Side-chain edits in a minibinder against 7,8-dihydroneopterin aldolase

The target was 7,8-dihydroneopterin aldolase from Actinomycetota: MQAMPDRVRLTGMRFSATHGVYDFERAQPQTFVVDVTCELLSRPDSDELATTLDYAELARVIAADVTGEPVNLIESLAERIARTCLRHPLVGAVEVTVHKPNAVMPVELTDITVTITRSRPA

The starting binder had 67 residues: GKLPPYSAEFWREFYARIRKYQKLFFEAGKLFPTAREVQEFLEENQDLSEAEVLRRFDEVMERRLAQ

Computed backbone of the complex, before any changes:
């Protein structure tokens, strides 16, 4: 805990999905963007893929979460993604940001995000 | 779900109108309806044909813009 952990970050992963509370949101796909940062548990230093987090496989499991069963709240989607990332034995903590930039809003804005941070139990 | 099974063409047309009116409302310095209000509009007009829903939406939006 004294040294800062190594991190793997996947930024700007774009998906088409129908998350939302309302029927009209569920009827038409819209863009969702996901950022994750995974803090790695300490491991012996090695130049081998099997000893590190495979970021292509991580992206694949995140894609499955986003394009799977729709949820009402992007907070719930973020929680799903965090749980999935934490299943990987090398991941001790994760920060997940979900963007819903095209949500129907009464004011003009650039983006809507939810960010959560989750850790393995002590 | 209370809404009729609207066609894919309806949803495409309806969302195009949402994007059109959002731009017009924002340029006019006005608040566009919330997502809840959009859902309520659809629920209130669920007994109309798709074409009538689209025309009604245009009427409501144009009236609000004129205010």
């Amino acid at each position: 805990m004294q040294a800062m952990p190594d991190r793997v970050r996947l930024t700007g992963m774009r998906f088409s999905a129908t998350h939302g509370v309302y029927d009209f949101e569920r009827a038409q796909p819209q863009t969702f963007v996901v950022d994750v940062t995974c803090e790695l548990l300490s491991r012996p230093d090695s130049d081998e893929l099997a000893t590190t987090l495979d970021y292509a496989e991580l992206a694949r499991v995140i894609a499955a979460d986003v394009t799977g069963e729709p949820v009402n709240l992007i907070e719930s989607l973020a929680e799903r993604i965090a749980r999935t990332c934490l299943r990987h034995p090398l991941v001790g903590a994760v920060e997940v940001t979900v963007h819903k930039p095209n949500a129907v809003m009464p004011v003009e804005l650039t983006d809507i995000t939810v960010t959560i941070t989750r850790s393995r139990p002590a | 779900g209370k809404l009729p099974p609207y066609s894919a063409e309806f949803w495409r047309e309806f969302y195009a109108r949402i994007r059109k009116y959002q731009k017009l409302f924002f340029e006019a310095g006005k608040l566009f309806p919330t997502a809840r209000e959009v859902q309520e509009f659809l629920e209130e007009n669920q007994d109309l044909s798709e074409a009538e829903v689209l025309r009604r939406f245009d009427e409501v939006m144009e009236r609000r813009l004129a205010q």

The site spanned two stretches of the target. One, from Tyr22 to Gln28, included helical Asp23 and Phe24 and faced the binder's first two helices. The other, a largely nonpolar loop from Ala103 to Glu108, met the binder's first helix and the loop after it. All structures and binding outcomes were computed rather than measured. Each trial began from the best design so far and was compared with it.

(1) The edit p.Gln22Phe replaced a first-helix glutamine that grazed target Val104 and Met105. Predicted binding was weaker. The new ring lay against target Val107 and Glu108, while binder Phe26 lost its packing on target Pro106 and Val107, suggesting that the two rings competed for one surface.

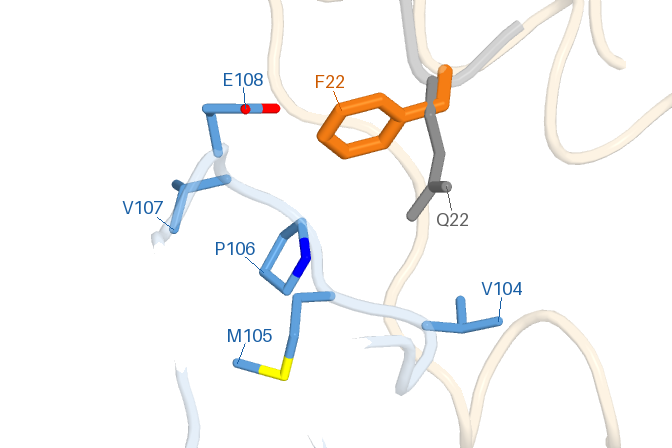
The edit p.Gln22Phe beside target Val104 to Glu108, with the old side chain gray, the new one orange and target residues blue. Throughout, dashed lines are the polar contacts of just the one model drawn; a bond that most other predictions lack is treated as absent in the text.

(2) Binder Tyr15, in the first helix, hydrogen-bonded to the backbone of target Phe24 and rested against Phe24 and Gln28. The edit p.Tyr15Asn was predicted to be advantageous and was carried forward. Asparagine kept the hydrogen bond and the Gln28 contact, while binder Phe14 and Ile18 now reached target Phe24. The smaller residue may have let these nonpolar neighbors close in, although some contacts elsewhere were lost.

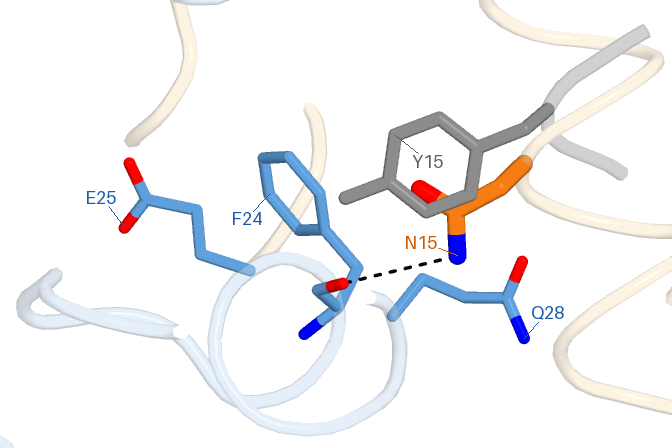
The edit p.Tyr15Asn with target Phe24, Glu25 and Gln28.

(3) In the second helix, p.Gln39Ser shortened a residue that touched target Tyr22 and Asp23 and hydrogen-bonded to the latter's backbone and side chain. Computed binding went down sharply. Serine touched target Tyr22 and Phe24 but made neither bond, probably for lack of reach.

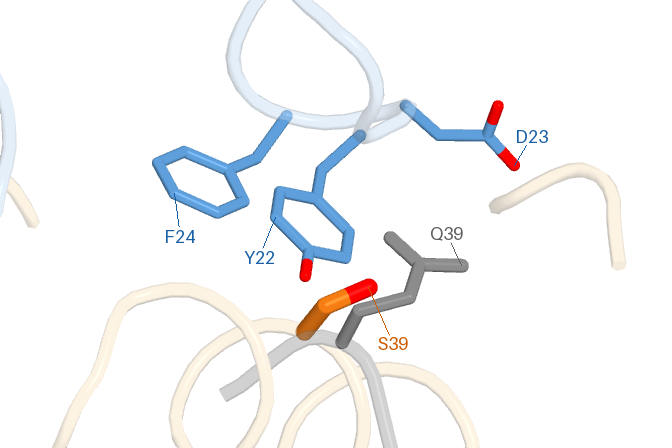
The edit p.Gln39Ser with target Tyr22, Asp23 and Phe24.

(4) This trial combined p.Phe14Gln, p.Phe26Met, p.Leu31Phe and p.Ala35Thr. Binder Phe14 had contacted target Phe24, and binder Phe26 had covered target Pro106 to Glu108. Binder Leu31 had only brushed that loop, while Ala35 met target Tyr22 and Val104. The set was predicted to be severely damaging, and no reliable complex emerged. Losing two aromatic contacts was a plausible cause, but no edit was isolated.

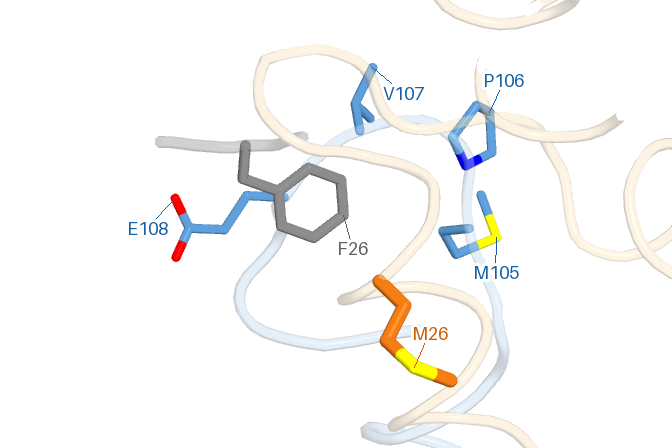
The edit p.Phe26Met, overlaid on the earlier design's pose, with target Met105 to Glu108.

(5) The edits p.Phe14Leu and p.Arg36Phe changed residues lying against target Phe24 and Tyr22, respectively. The pair came out behind in the prediction. Binder Phe36 still met target Tyr22, but Leu14 scarcely reached target Phe24. That looser packing may have mattered, though losing the arginine could also have contributed.

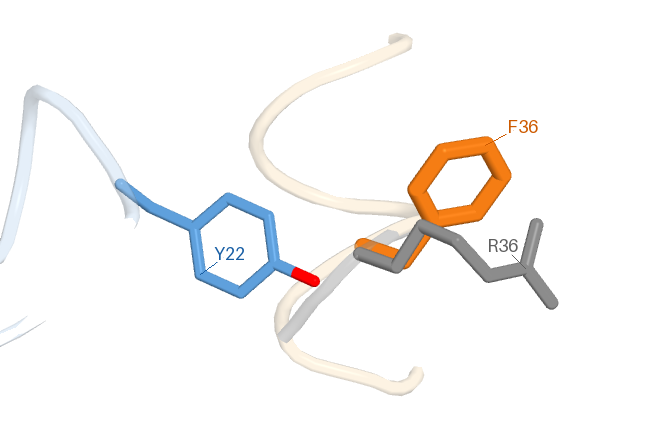
The edit p.Arg36Phe beside target Tyr22.

(6) Binder Ile18 touched target Phe24 and Val104, while binder Phe32, in a loop, touched target Val104 and Pro106 and shared a backbone hydrogen bond with the latter. With p.Ile18Met and p.Phe32Ile, predicted binding was far weaker, and the binder's placement was uncertain. Both replacements were nonpolar, so shape apparently mattered at one or both positions.

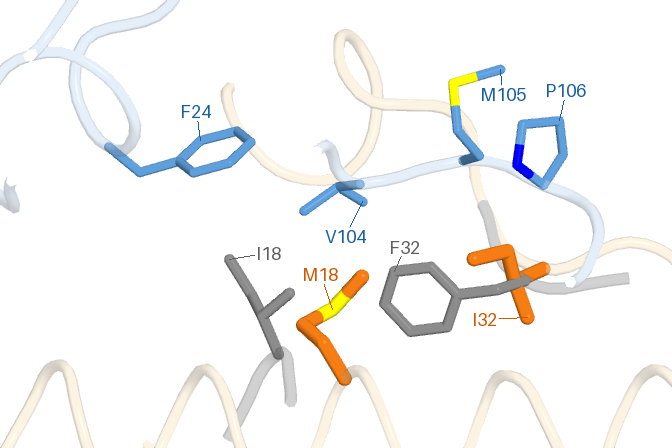
The edits p.Phe32Ile and p.Ile18Met with target Phe24 and Val104 to Pro106.

(7) The edits p.Phe14Met, p.Gln22Asp, p.Ala35Asp and p.Arg36Ala came together. Between them, the old residues contacted target Tyr22, Phe24 and Val104, and binder Gln22 by now hydrogen-bonded to the backbone of target Met105. Computed binding fell steeply, leaving no dependable pose. Carboxylates near nonpolar Val104 may have been costly, as may the loss of the phenyl ring.

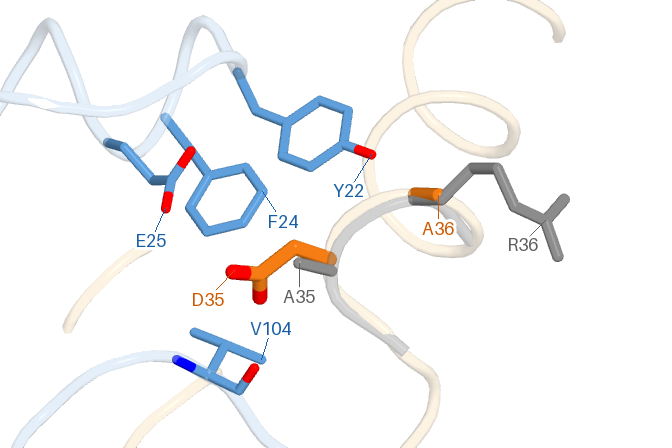
The edits p.Ala35Asp and p.Arg36Ala, overlaid on the earlier design's pose, with target Tyr22, Phe24, Glu25 and Val104.

(8) The edit p.Gln39Asp replaced the glutamine bonded to target Asp23. It was predicted to be very harmful. Aspartate packed against target Tyr22 to Phe24 and hydrogen-bonded to the backbone there, but it put a negative charge beside Asp23. Repulsion probably outweighed those contacts.

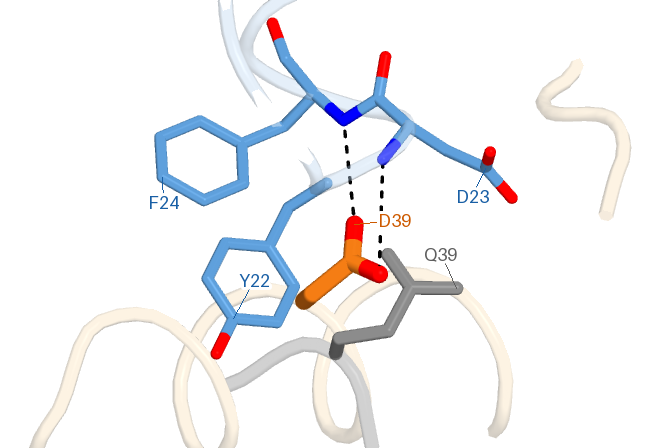
The edit p.Gln39Asp with target Tyr22, Asp23 and Phe24.

(9) In the second helix, p.Ala35Gly removed a methyl group touching target Tyr22 and Val104. It was predicted to be tolerated, with essentially no change, and was not retained. Glycine made only glancing contact, but binder Thr34 met target Pro106 and binder Arg36 gained a backbone hydrogen bond to target Tyr22, perhaps in compensation.

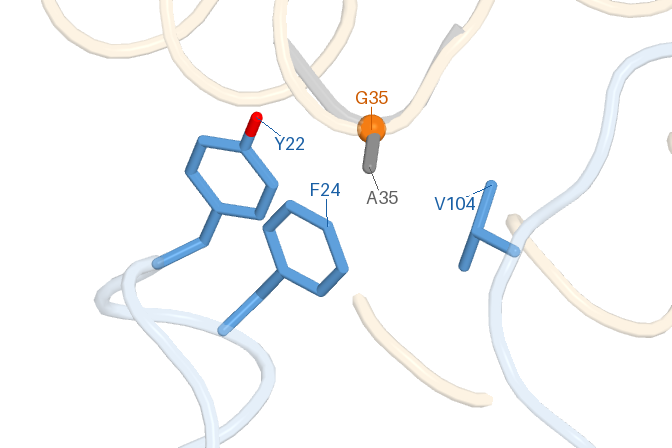
The edit p.Ala35Gly with target Tyr22, Phe24 and Val104.

(10) The edits p.Leu3Pro and p.Phe32Trp altered loop residues, the first against target Asp23 and the second against target Val104 and Pro106. The variant came out far behind in the prediction and could not be placed reliably. The indole may have been too bulky, or proline may have distorted the binder's N-terminal loop.

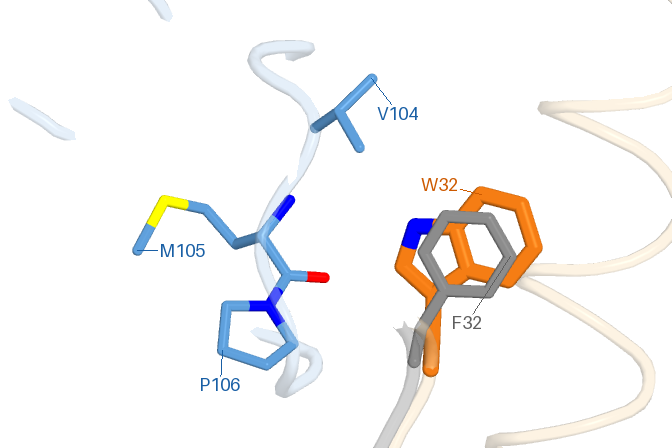
The edit p.Phe32Trp with target Val104, Met105 and Pro106.

(11) This trial joined p.Gln22Arg, p.Phe26Arg, p.Pro33Leu and p.Ala35Pro. The old residues all met the target's Val104 to Glu108 stretch, binder Pro33 only faintly, and Ala35 also touched target Tyr22. Predicted binding was much weaker. Both arginines settled against target Glu108, with Arg26 forming a salt bridge. That pairing seemingly could not repay the lost nonpolar packing and hydrogen bond to target Met105, though the proline changes may also have hurt.

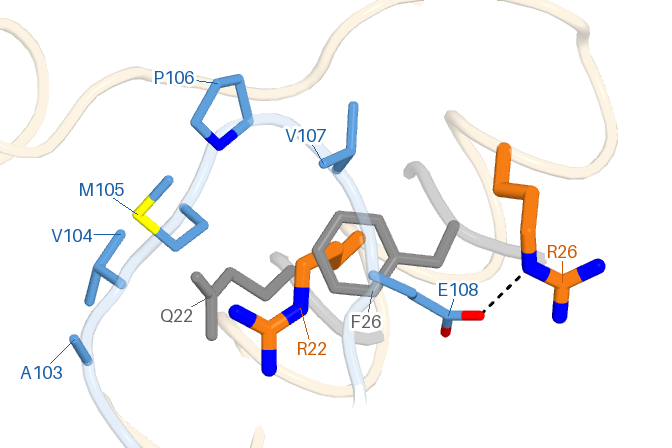
The edits p.Gln22Arg and p.Phe26Arg with target Ala103 to Glu108.

(12) The edits p.Leu3Lys and p.Asn15Leu replaced the leucine against target Asp23 and the asparagine bonded to the backbone of target Phe24. Computed binding went down. Lysine formed a salt bridge with Asp23, and binder Leu15 still touched target Gln28. However, leucine's side chain cannot hydrogen-bond, and binder Phe14 and Ile18 lost their hold on Phe24, which together probably cost more than was gained.

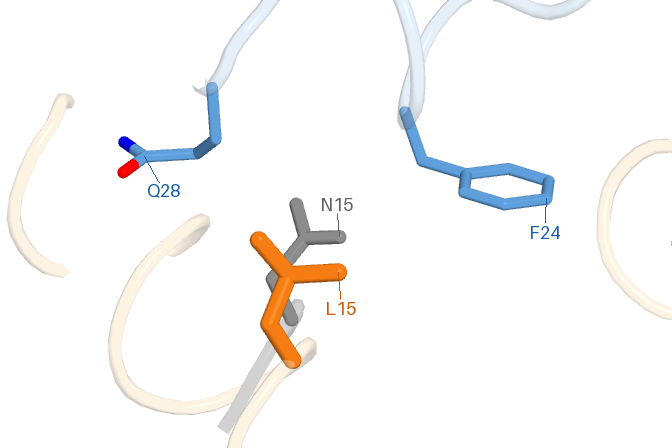
The edit p.Asn15Leu with target Phe24 and Gln28.

(13) With p.Gln39Pro, proline replaced the glutamine contacting target Tyr22 and Asp23. The edit was predicted to be highly damaging, and no trustworthy pose was found. Proline lacks the side-chain amide that bonded to Asp23 and may also have disrupted the binder's second helix.

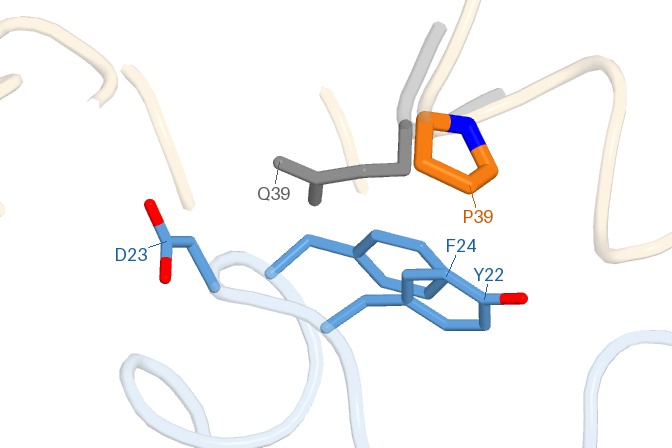
The edit p.Gln39Pro with target Tyr22, Asp23 and Phe24.

(14) The edit p.Phe14Ala exchanged a ring resting on target Phe24 for a methyl group. Predicted binding was far weaker, with no well-defined complex. This lone edit showed that binder Phe14 mattered, presumably by enclosing Phe24 or supporting the binder's own fold.

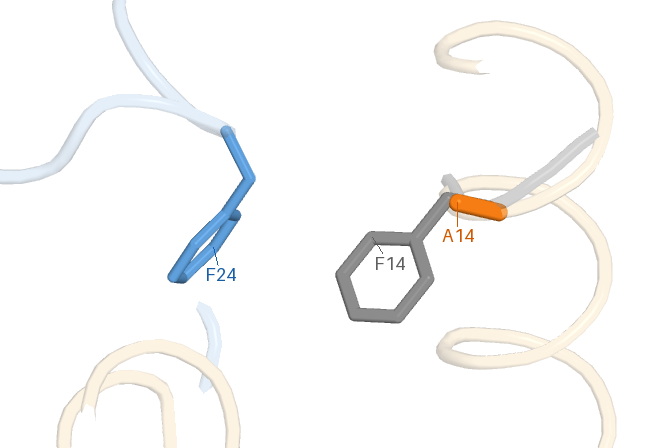
The edit p.Phe14Ala, overlaid on the earlier design's pose, with target Phe24.

(15) Binder Glu9, in the first helix, had no lasting target contact, whereas Val38, in the second, touched target Phe24. Together, p.Glu9Ala and p.Val38Ile were predicted to be helpful, and both were kept. The contacts were unchanged and did not explain the gain. Isoleucine may have filled the space beside Phe24 better, or alanine may have steadied its helix.

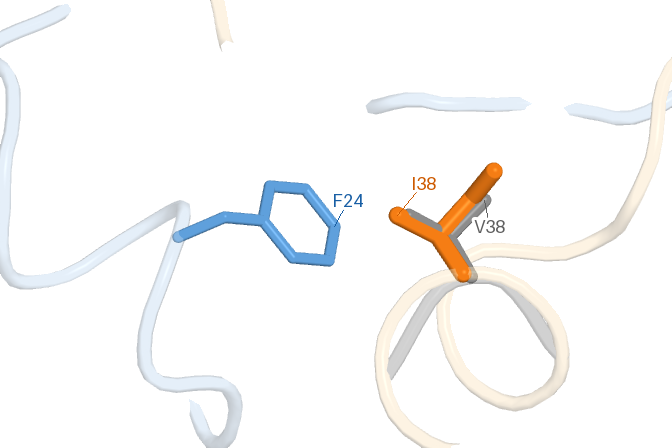
The edit p.Val38Ile beside target Phe24.

(16) The edits p.Gly1Arg and p.Asn15Gln changed a terminal glycine with a backbone hydrogen bond to target Asp23 and the asparagine engaging target Phe24 and Gln28. The pair came out behind in the prediction. Arginine found no stable partner, and glutamine merely grazed Phe24, so both hydrogen bonds were gone. Glutamine's extra methylene may have misplaced its amide.

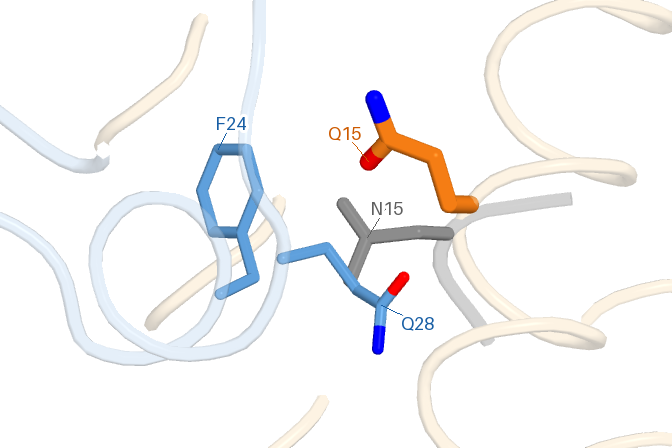
The edit p.Asn15Gln with target Phe24 and Gln28.

(17) This trial combined p.Pro33Lys, p.Ala35Gly, p.Asp47Gly and p.Val53Ile. Binder Pro33 skimmed target Val104 to Pro106, and Ala35 now lay against target Tyr22 and Phe24. Binder Asp47, in a loop, and Val53, in the third helix, had no consistent target contact. Computed binding went up, and all four edits were kept. Binder Lys33 and Gly35 touched only lightly, but Arg36 gained a backbone hydrogen bond to target Tyr22 and binder Leu42 reached target Phe24. Since p.Ala35Gly alone had been neutral earlier, the other edits or the changed background probably contributed.

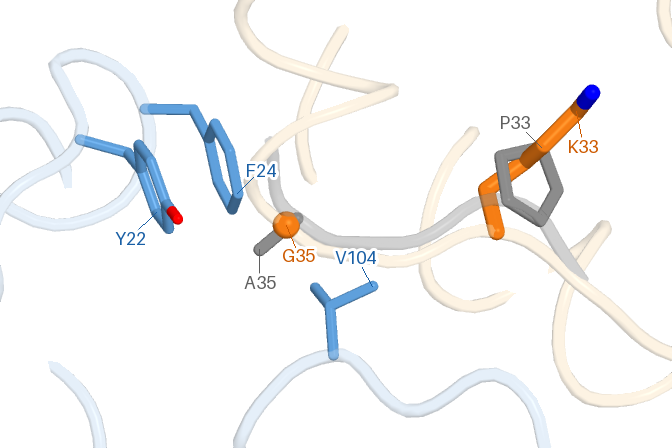
The edits p.Ala35Gly and p.Pro33Lys with target Tyr22, Phe24 and Val104.

The best design overall carried p.Glu9Ala, p.Tyr15Asn, p.Pro33Lys, p.Ala35Gly, p.Val38Ile, p.Asp47Gly and p.Val53Ile. Its predicted binding was far stronger than the starting design's, and its interface was modeled with confidence.

Its sequence was: GKLPPYSAAFWREFNARIRKYQKLFFEAGKLFKTGREIQEFLEENQGLSEAEILRRFDEVMERRLAQ

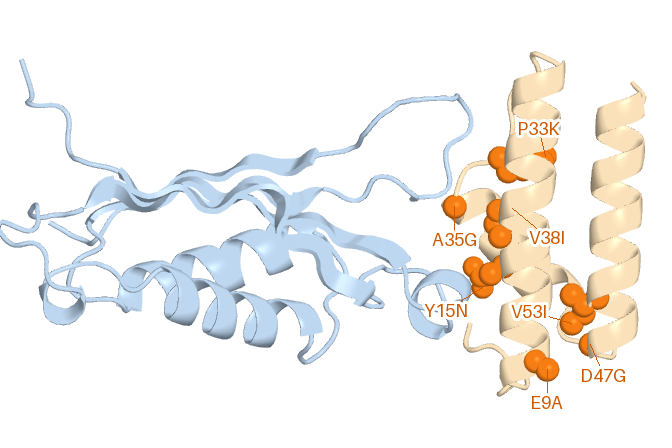
The final complex, with the target pale blue, the binder pale orange and side chains that differ from the start as orange spheres.

The predictions favored a nonpolar enclosure for target Phe24, built from binder Trp11, Phe14, Ile18, Ile38 and Leu42, with the clearest evidence for the ring at position 14. Beside it they favored two well-placed neutral amides: compact binder Asn15, bonded to the backbone of target Phe24, and the longer binder Gln39, bonded to target Asp23. Binder Phe26 and Phe32 covered the loop around target Pro106, with binder Gln22 bonding to its backbone. Alanine or glycine suited binder position 35, next to Arg36 and its contact with target Tyr22.

The predictions disfavored a short, acidic or proline residue at binder position 39, truncation at 14 and an added ring at 22. Replacing binder Phe26 or Phe32 also fared poorly, although only combinations were tried, and new salt bridges did not rescue variants that gave up packing and hydrogen bonds.